Student: The target is small ribosomal subunit protein uS11: MAKEIKKTLNTGRIYITASFNNTLVTITDQNGQVMFWGSTGLSGFKGARKSTPYAATTAIENAVKKAKEAGLTSVQVFIKGPGAGRDAVLGVVRSQGLKVTSLADISPMAHNGPRPSKRRKGK

The starting binder is this nanobody: EVQLVESGGGLVQPGRSLTLSCAASGFTFSSYEMGWYRQAPGKQRELVAAIEGSNTFYADSVKGRFTISRDNAKNSIYLQMNSLRPEDTALYYCAAQSTKGVNLYWGQGTQVTVSS

Here is the predicted structure of the unmutated complex.
């Protein structure tokens, strides 16, 4: 017998793991119980295309759509890693009509050696 | 009644292989994404690998070592785990989510222990 998780969810958490190779989206309730997942690979992208902003946007949109059908209206967003999904998530979540109540970068320790991190001048 | 029945777990030495199986029933198998999660003591449950149709996903920690596959005729998914490491020790859950609905189902889990 499988344990069914009832998927009525008004407030939840979105975890984005944005590696260089792929974007994983996990949507949980407030206690961390996984309710929905998606990824660029599961969205049909292959090879280098899995690391693109378009693929990340698609994966996040698909997972968020499922969560909205369960009643999701409000989320905390947690982002880990440097990949393309890092930049896409807020645009997608807001375009889908979700309220973002907090945003956190939970990436592991970055390259914080004695020298400054990479800077981009201008844009 | 939906059923997800995992099997194939056990105690193995580092560097060895195991194959996990998950037999599914009670739903239209082709309409669900299937996957493997694992949970080590004191840690959150994490997605290891997932499959929908021919599309796959692997966590970075297992990519190149683990392979997920699907047999629609047997309503089953499999996880081939090669080059096992002690950090792969966990309870492995089969999971199924509807591609068009809001249903999520979990199996009871099968224990994998990698130890000398």

How does it sit on the target?

Tutor: All the structures and binding effects here are computed, not measured. Numbering runs sequentially along each chain, without an antibody scheme. The binder's CDR3 and nearby framework pair backbones with the target's N-terminal stretch. Binder Tyr37, Gln97 and Leu104 gather around target Trp37, while CDR2 rests against target Leu42.

Student: In the first trial, does Thr56Pro+Leu104Phe bind more tightly than this starting baseline?

Tutor: No, it is predicted to bind less tightly and is dropped. Binder Thr56 originally grazes target Gly41 and Leu42, and Leu104 lies against target Ile5, Met35 and Trp37. The variant cannot be placed reliably, so contacts cannot show which replacement is responsible.

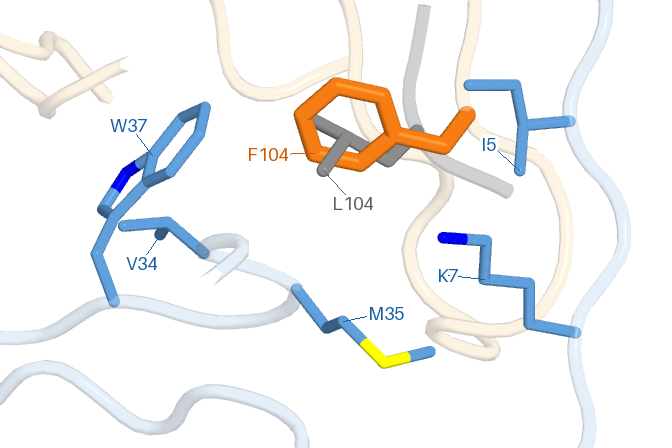
Leu104Phe is shown with the old side chain gray, the new one orange, and target Ile5, Met35 and Trp37 blue. In every panel, a dashed line is a polar contact in that particular model; the text follows the consensus of the predictions, so the two can differ.

Student: With Asn55Arg+Phe57Asp in CDR2, does binding drop?

Tutor: No, predicted binding climbs, and this becomes the baseline. Arg55 keeps asparagine's hydrogen bond to the target Leu42 backbone and also reaches target Gly44. Asp57 gives up phenylalanine's packing against target Leu24 and Leu42, but hydrogen-bonds to target Asn22, Ser39 and the Gly41 backbone, and forms a salt bridge with target Lys50. A carboxylate seems to suit this polar patch, though the two replacements are not separated here.

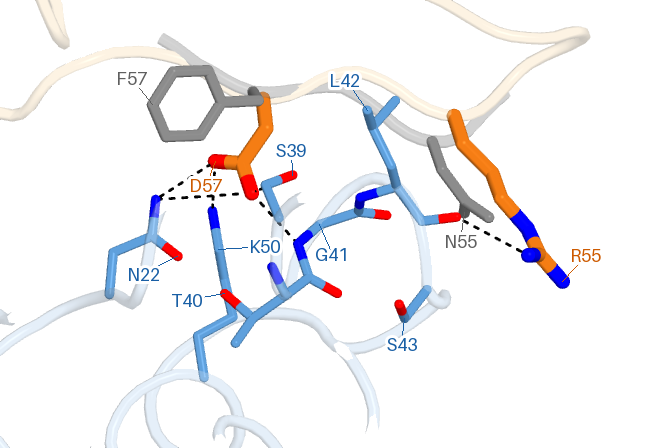
Asn55Arg+Phe57Asp is shown with target Asn22, Ser39, Gly41, Leu42 and Lys50.

Student: Were the binder to carry Asp57Gln, how would it fare?

Tutor: Likely worse, so Asp57 stays. Glutamine still hydrogen-bonds to target Ser39 and Gly41, but loses the bond to Asn22 and the salt bridge with Lys50. A longer, neutral side chain apparently matches those partners less well.

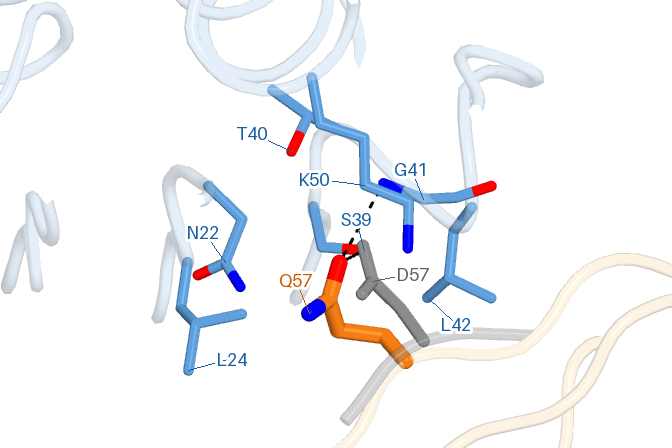
Asp57Gln is shown with target Asn22, Ser39, Gly41 and Lys50.

Student: Does Lys100Arg in CDR3 tighten binding?

Tutor: No, the variant is predicted to bind about as tightly, so Lys100 stays. Lysine only brushes target Glu69, and arginine finds no lasting partner. Binder Gln97 loses its hydrogen bond to the target Trp37 backbone without evident cost.

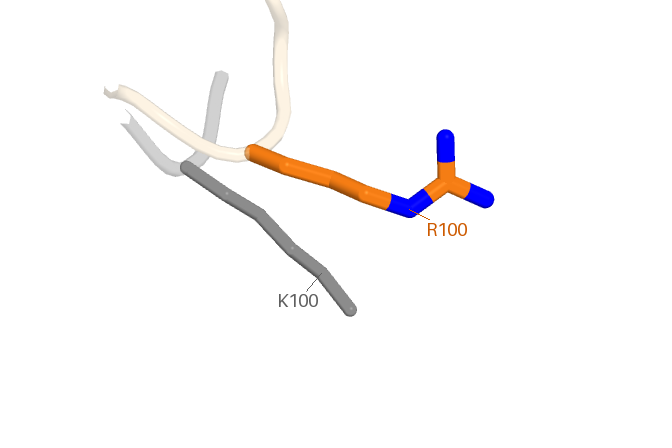
Lys100Arg is shown with no target residue near enough to draw.

Student: Judge Thr56Ala: does binding drop?

Tutor: No, it holds steady in the prediction, and the baseline stands. Threonine grazes target Gly41, and alanine grazes target Gly41 and Lys50, so threonine's hydroxyl and branching probably contribute little.

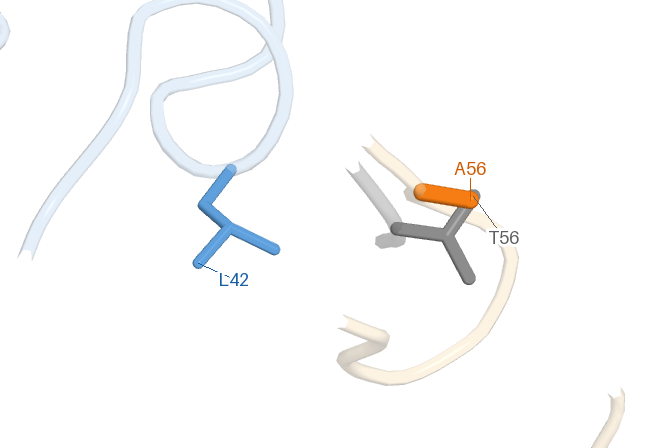
Thr56Ala is shown beside target Leu42.

Student: How would the baseline fare with just Leu104Phe added?

Tutor: Likely better, and Phe104 is carried forward. This CDR3 residue keeps leucine's backbone pairing with target Ile5 and its contacts with Met35 and Trp37, while adding packing against target Ile5, Val34 and Phe36. The larger ring plausibly covers this hydrophobic surface more fully. That casts suspicion on proline in the first trial, although CDR2 also differs between the two backgrounds.

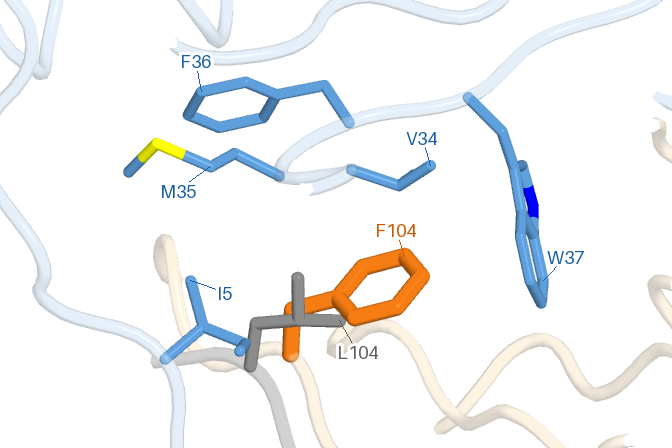
Leu104Phe is shown with target Ile5, Val34, Met35, Phe36 and Trp37.

Student: Does the CDR1 variant Glu33Phe bind more tightly than that baseline?

Tutor: No, less tightly by prediction, so Glu33 stays. Glutamate hydrogen-bonds to target Trp37 and forms a salt bridge with target Lys66. Phenylalanine lies against target Trp37 and Leu42, which apparently does not repay those lost polar interactions.

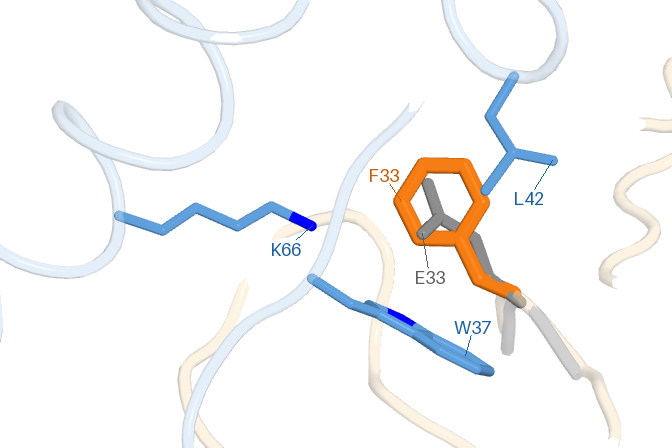
Glu33Phe is shown with target Trp37, Leu42 and Lys66.

Student: Does binding drop with Arg55Gln+Phe104Gln?

Tutor: Yes, computed binding drops, and neither is kept. Gln55 loses arginine's hydrogen bond to target Leu42 and only skims the surface. Gln104 keeps the backbone pairing and hydrogen-bonds to the target Met35 backbone, but loses target Val34 and Phe36. Either a looser CDR2 or an amide on a hydrophobic patch could be responsible.

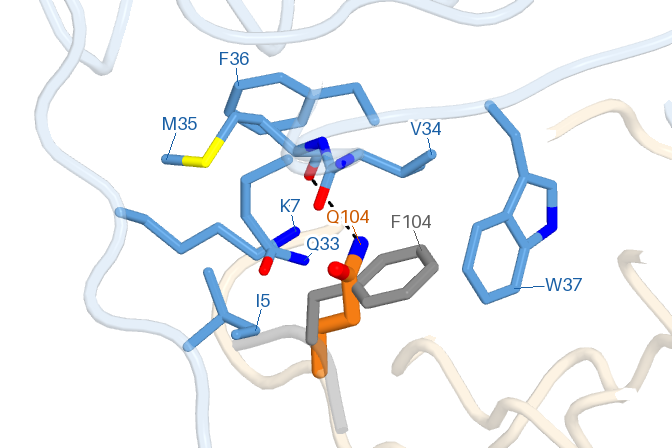
Phe104Gln is shown with target Ile5, Val34, Met35, Phe36 and Trp37.

Student: Were CDR3 to carry Thr99Ile, how would the binder fare?

Tutor: Likely better, so Ile99 joins the baseline. Threonine hardly meets target Lys66, whereas the backbones of binder Ile99 and Gly101 both hydrogen-bond to it, and binder Gln97 settles against it. Since isoleucine's contact is through its backbone, it may work by favoring a loop shape that presents carbonyls to the lysine.

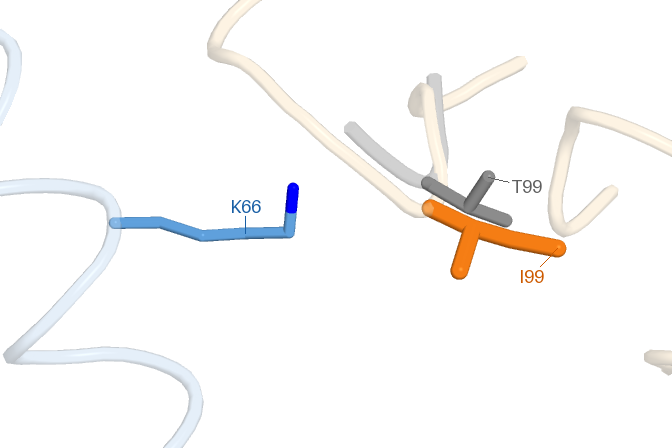
Thr99Ile is shown beside target Lys66.

Student: Does the Val102Thr variant bind more tightly?

Tutor: No, modelled binding is about the same, and Val102 stays. The similarly shaped threonine keeps valine's contacts with target Phe36 and Glu69, and losing target Lys7 seems unimportant.

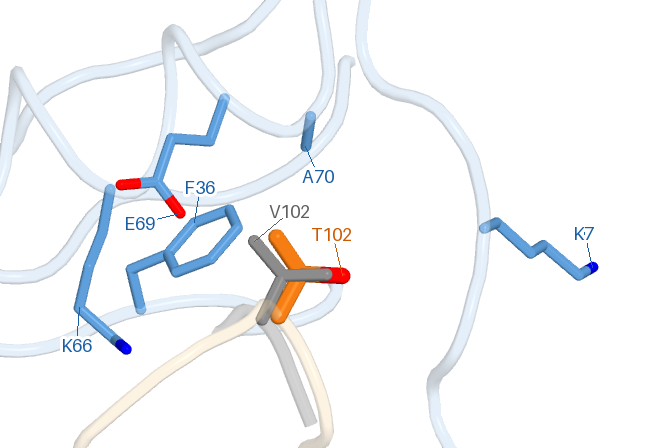
Val102Thr is shown with target Lys7, Phe36 and Glu69.

Student: Judge Ser98Leu: does binding fall?

Tutor: No, it is predicted to hold steady, and Ser98 remains. Both residues hydrogen-bond to target Lys66 through the backbone, which may explain why such different side chains serve equally.

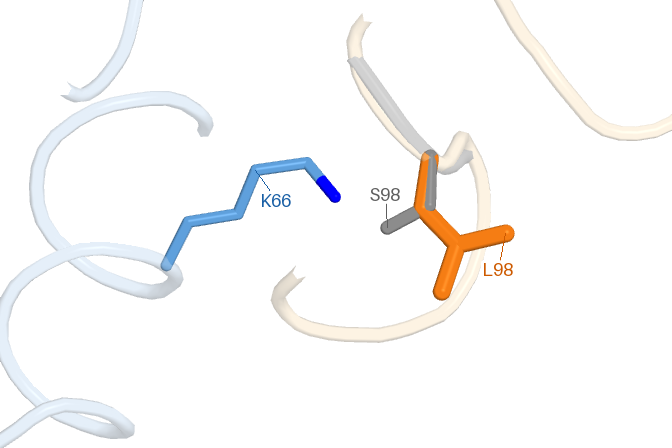
Ser98Leu is shown beside target Lys66.

Student: How would the binder fare with Thr56Ser?

Tutor: Likely on par with the baseline, which is retained. Binder Thr56 by now makes a backbone hydrogen bond to target Lys50, and serine preserves it without needing the methyl group.

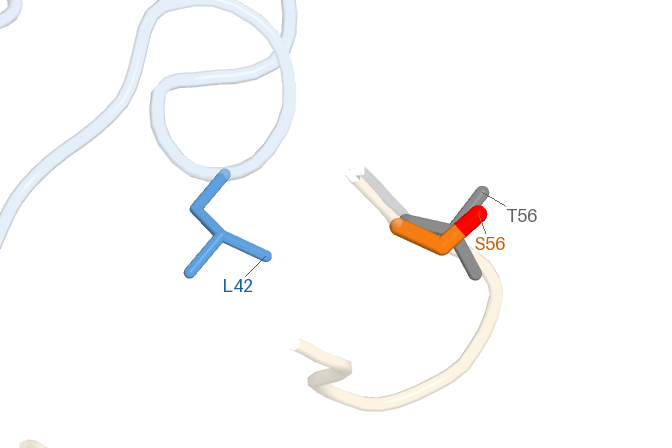
Thr56Ser is shown beside target Leu42.

Student: Does Phe104Met give tighter binding?

Tutor: No, it is expected to be about as tight, so Phe104 stays. Methionine loses target Val34 but keeps the backbone pairing and the packing against target Ile5, Met35, Phe36 and Trp37. A nonpolar side chain with enough reach seems sufficient, even without a ring.

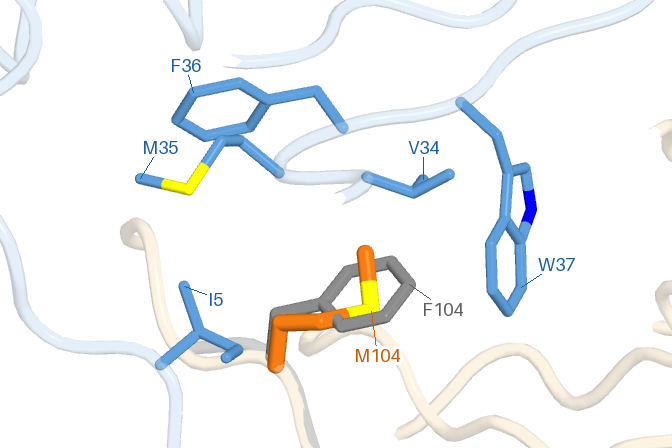
Phe104Met is shown with target Ile5, Val34, Met35, Phe36 and Trp37.

Student: And with Phe104Tyr, does binding drop?

Tutor: Yes, predicted binding drops, and phenylalanine remains. Tyrosine loses the backbone pairing with target Ile5 and rests only against target Met35 and Phe36. Binder Val2 also parts from target Ala2. The added hydroxyl may fit poorly here, unsettling the target's N-terminal stretch.

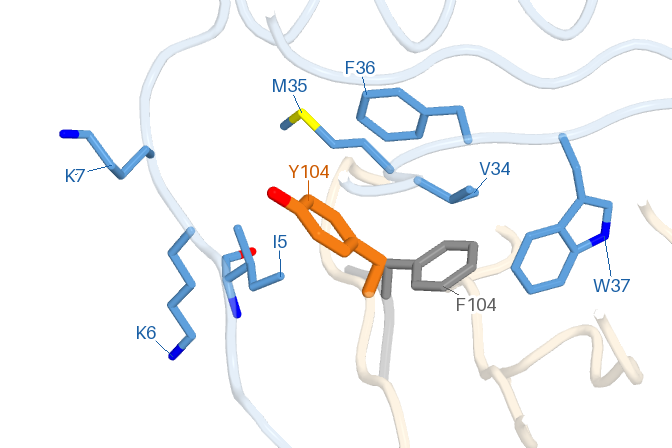
Phe104Tyr is shown with target Ile5, Val34, Met35, Phe36 and Trp37.

Student: Were the binder to carry Glu33Asp+Asp57Asn, how would it fare?

Tutor: Likely far worse, so both are discarded. The shorter Asp33 still touches target Trp37, but loses the hydrogen bond to it and the contact with target Leu42. Asn57 keeps hydrogen bonds to target Asn22 and Ser39, but loses those to the Thr40 and Gly41 backbone, along with the Lys50 salt bridge. This trial alone cannot apportion the loss.

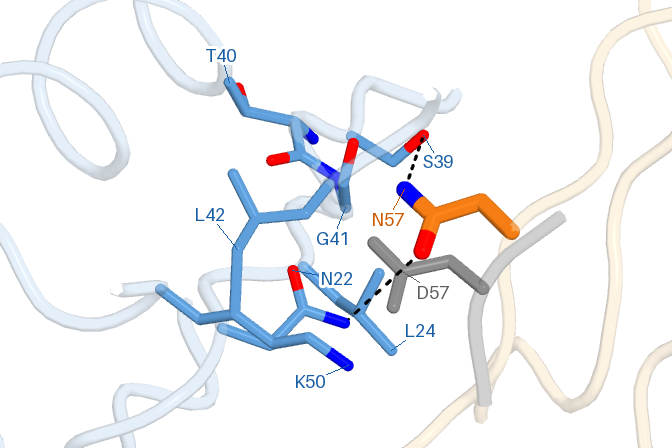
Asp57Asn is shown with target Asn22, Ser39, Thr40, Gly41 and Lys50.

Student: Does the CDR3 variant Gln97Met bind more tightly?

Tutor: No, about as tightly by computation, and Gln97 stays. Methionine still lies against target Trp37, trading glutamine's hydrogen bond there and its contact with target Lys66 for packing against target Phe36. The gains and losses may roughly cancel.

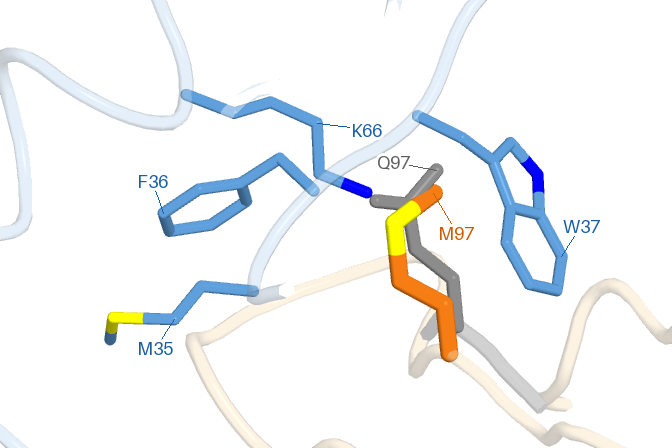
Gln97Met is shown with target Phe36, Trp37 and Lys66.

Student: Judge Tyr105Phe, at the end of CDR3: does binding drop?

Tutor: No, modelled binding holds steady, and Tyr105 remains. The ring keeps its contact with target Glu4 while losing target Ala2, so the hydroxyl appears dispensable.

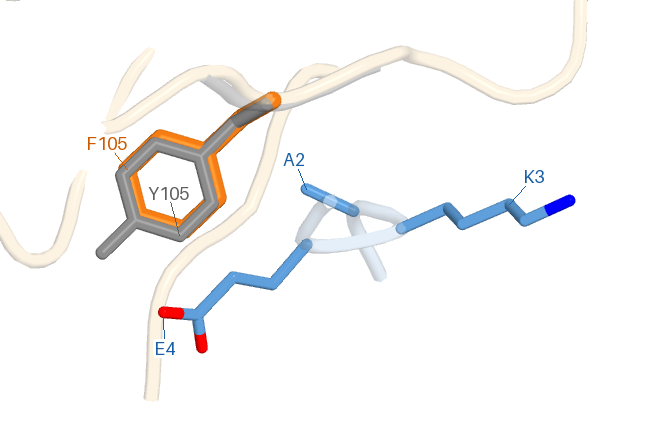
Tyr105Phe is shown with target Ala2, Lys3 and Glu4.

Student: How would the binder fare with Glu33Lys?

Tutor: Likely worse, so glutamate stays. Lysine touches target Trp37 and hydrogen-bonds to its backbone, but loses glutamate's side-chain bond to it and the contact with target Leu42. Some CDR2 contacts also vanish. A positive charge may be unwelcome near target Lys66, although Glu33 makes no steady salt bridge in this baseline.

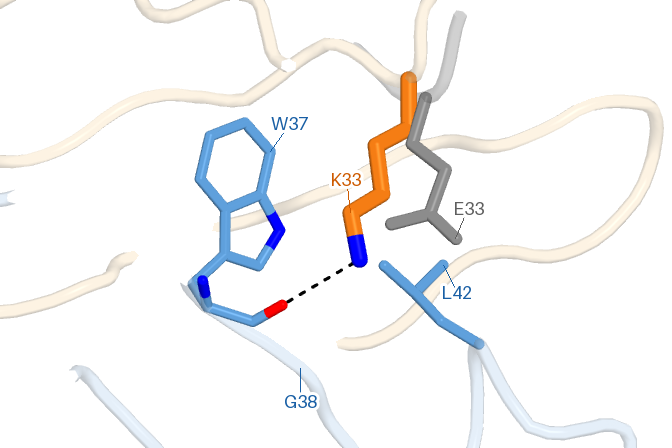
Glu33Lys is shown with target Trp37, Gly38 and Leu42.

Student: Does Asp57Asn alone give tighter binding than the baseline?

Tutor: No, predicted binding is far weaker, and Asp57 stays. Asparagine is similar in size but neutral. It touches target Leu24 and keeps the Ser39 hydrogen bond, yet loses target Asn22, Thr40, Gly41 and Lys50, and binder Arg55 and Thr56 lose their hydrogen bonds too. The charge probably anchors this loop, and its removal could suffice to explain the earlier result with Glu33Asp.

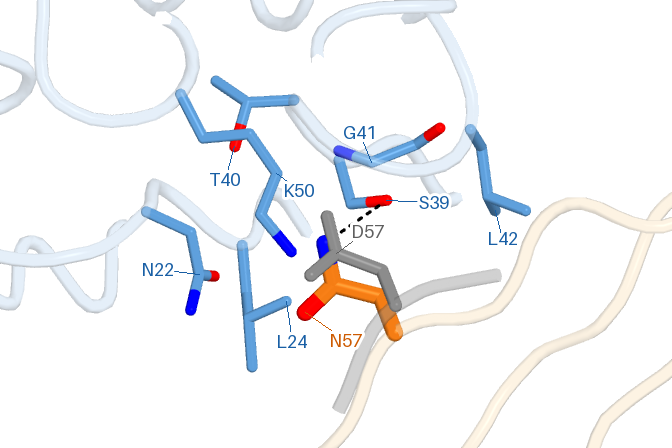
Asp57Asn is shown with target Asn22, Leu24, Ser39, Thr40, Gly41 and Lys50.

Student: Which design comes out best overall?

Tutor: The one carrying Asn55Arg+Phe57Asp+Thr99Ile+Leu104Phe. It is predicted to bind far better than the start, with moderate confidence in the modelled interface.

Its sequence is: EVQLVESGGGLVQPGRSLTLSCAASGFTFSSYEMGWYRQAPGKQRELVAAIEGSRTDYADSVKGRFTISRDNAKNSIYLQMNSLRPEDTALYYCAAQSIKGVNFYWGQGTQVTVSS

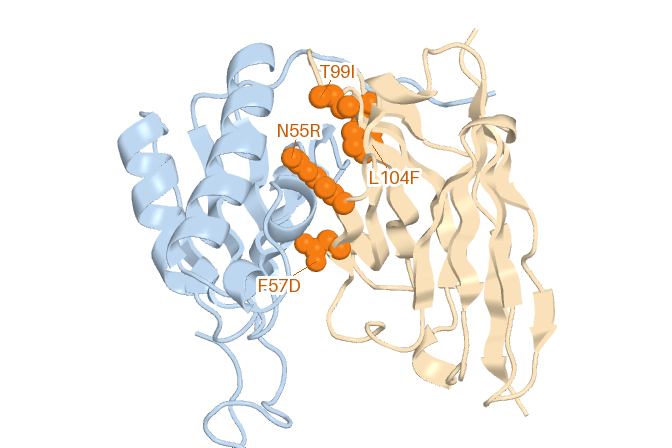
The whole final complex is shown with the target pale blue, the binder pale orange and the replaced side chains as orange spheres.

Student: So what does this target want from a binder?

Tutor: The predictions favor aspartate at binder position 57, facing target Lys50 and the hydrogen-bond donors around Ser39. Arg55 accompanies it, though its own contribution is never isolated. At binder 104 they favor phenylalanine or methionine, covering target Ile5 and Met35 through Trp37 with the backbone pairing intact. They also favor binder Glu33 beside target Trp37, and Ile99 in a CDR3 whose backbone engages target Lys66.

Binder positions 97, 98, 100, 102 and 105 tolerate the replacements tried without predicted gain, and 56 accepts alanine or serine. The predictions argue against neutral amides at 57, tyrosine at 104, and phenylalanine or lysine at 33. Proline at 56 and glutamine at 55 or 104 are suspect, but appear only in paired replacements.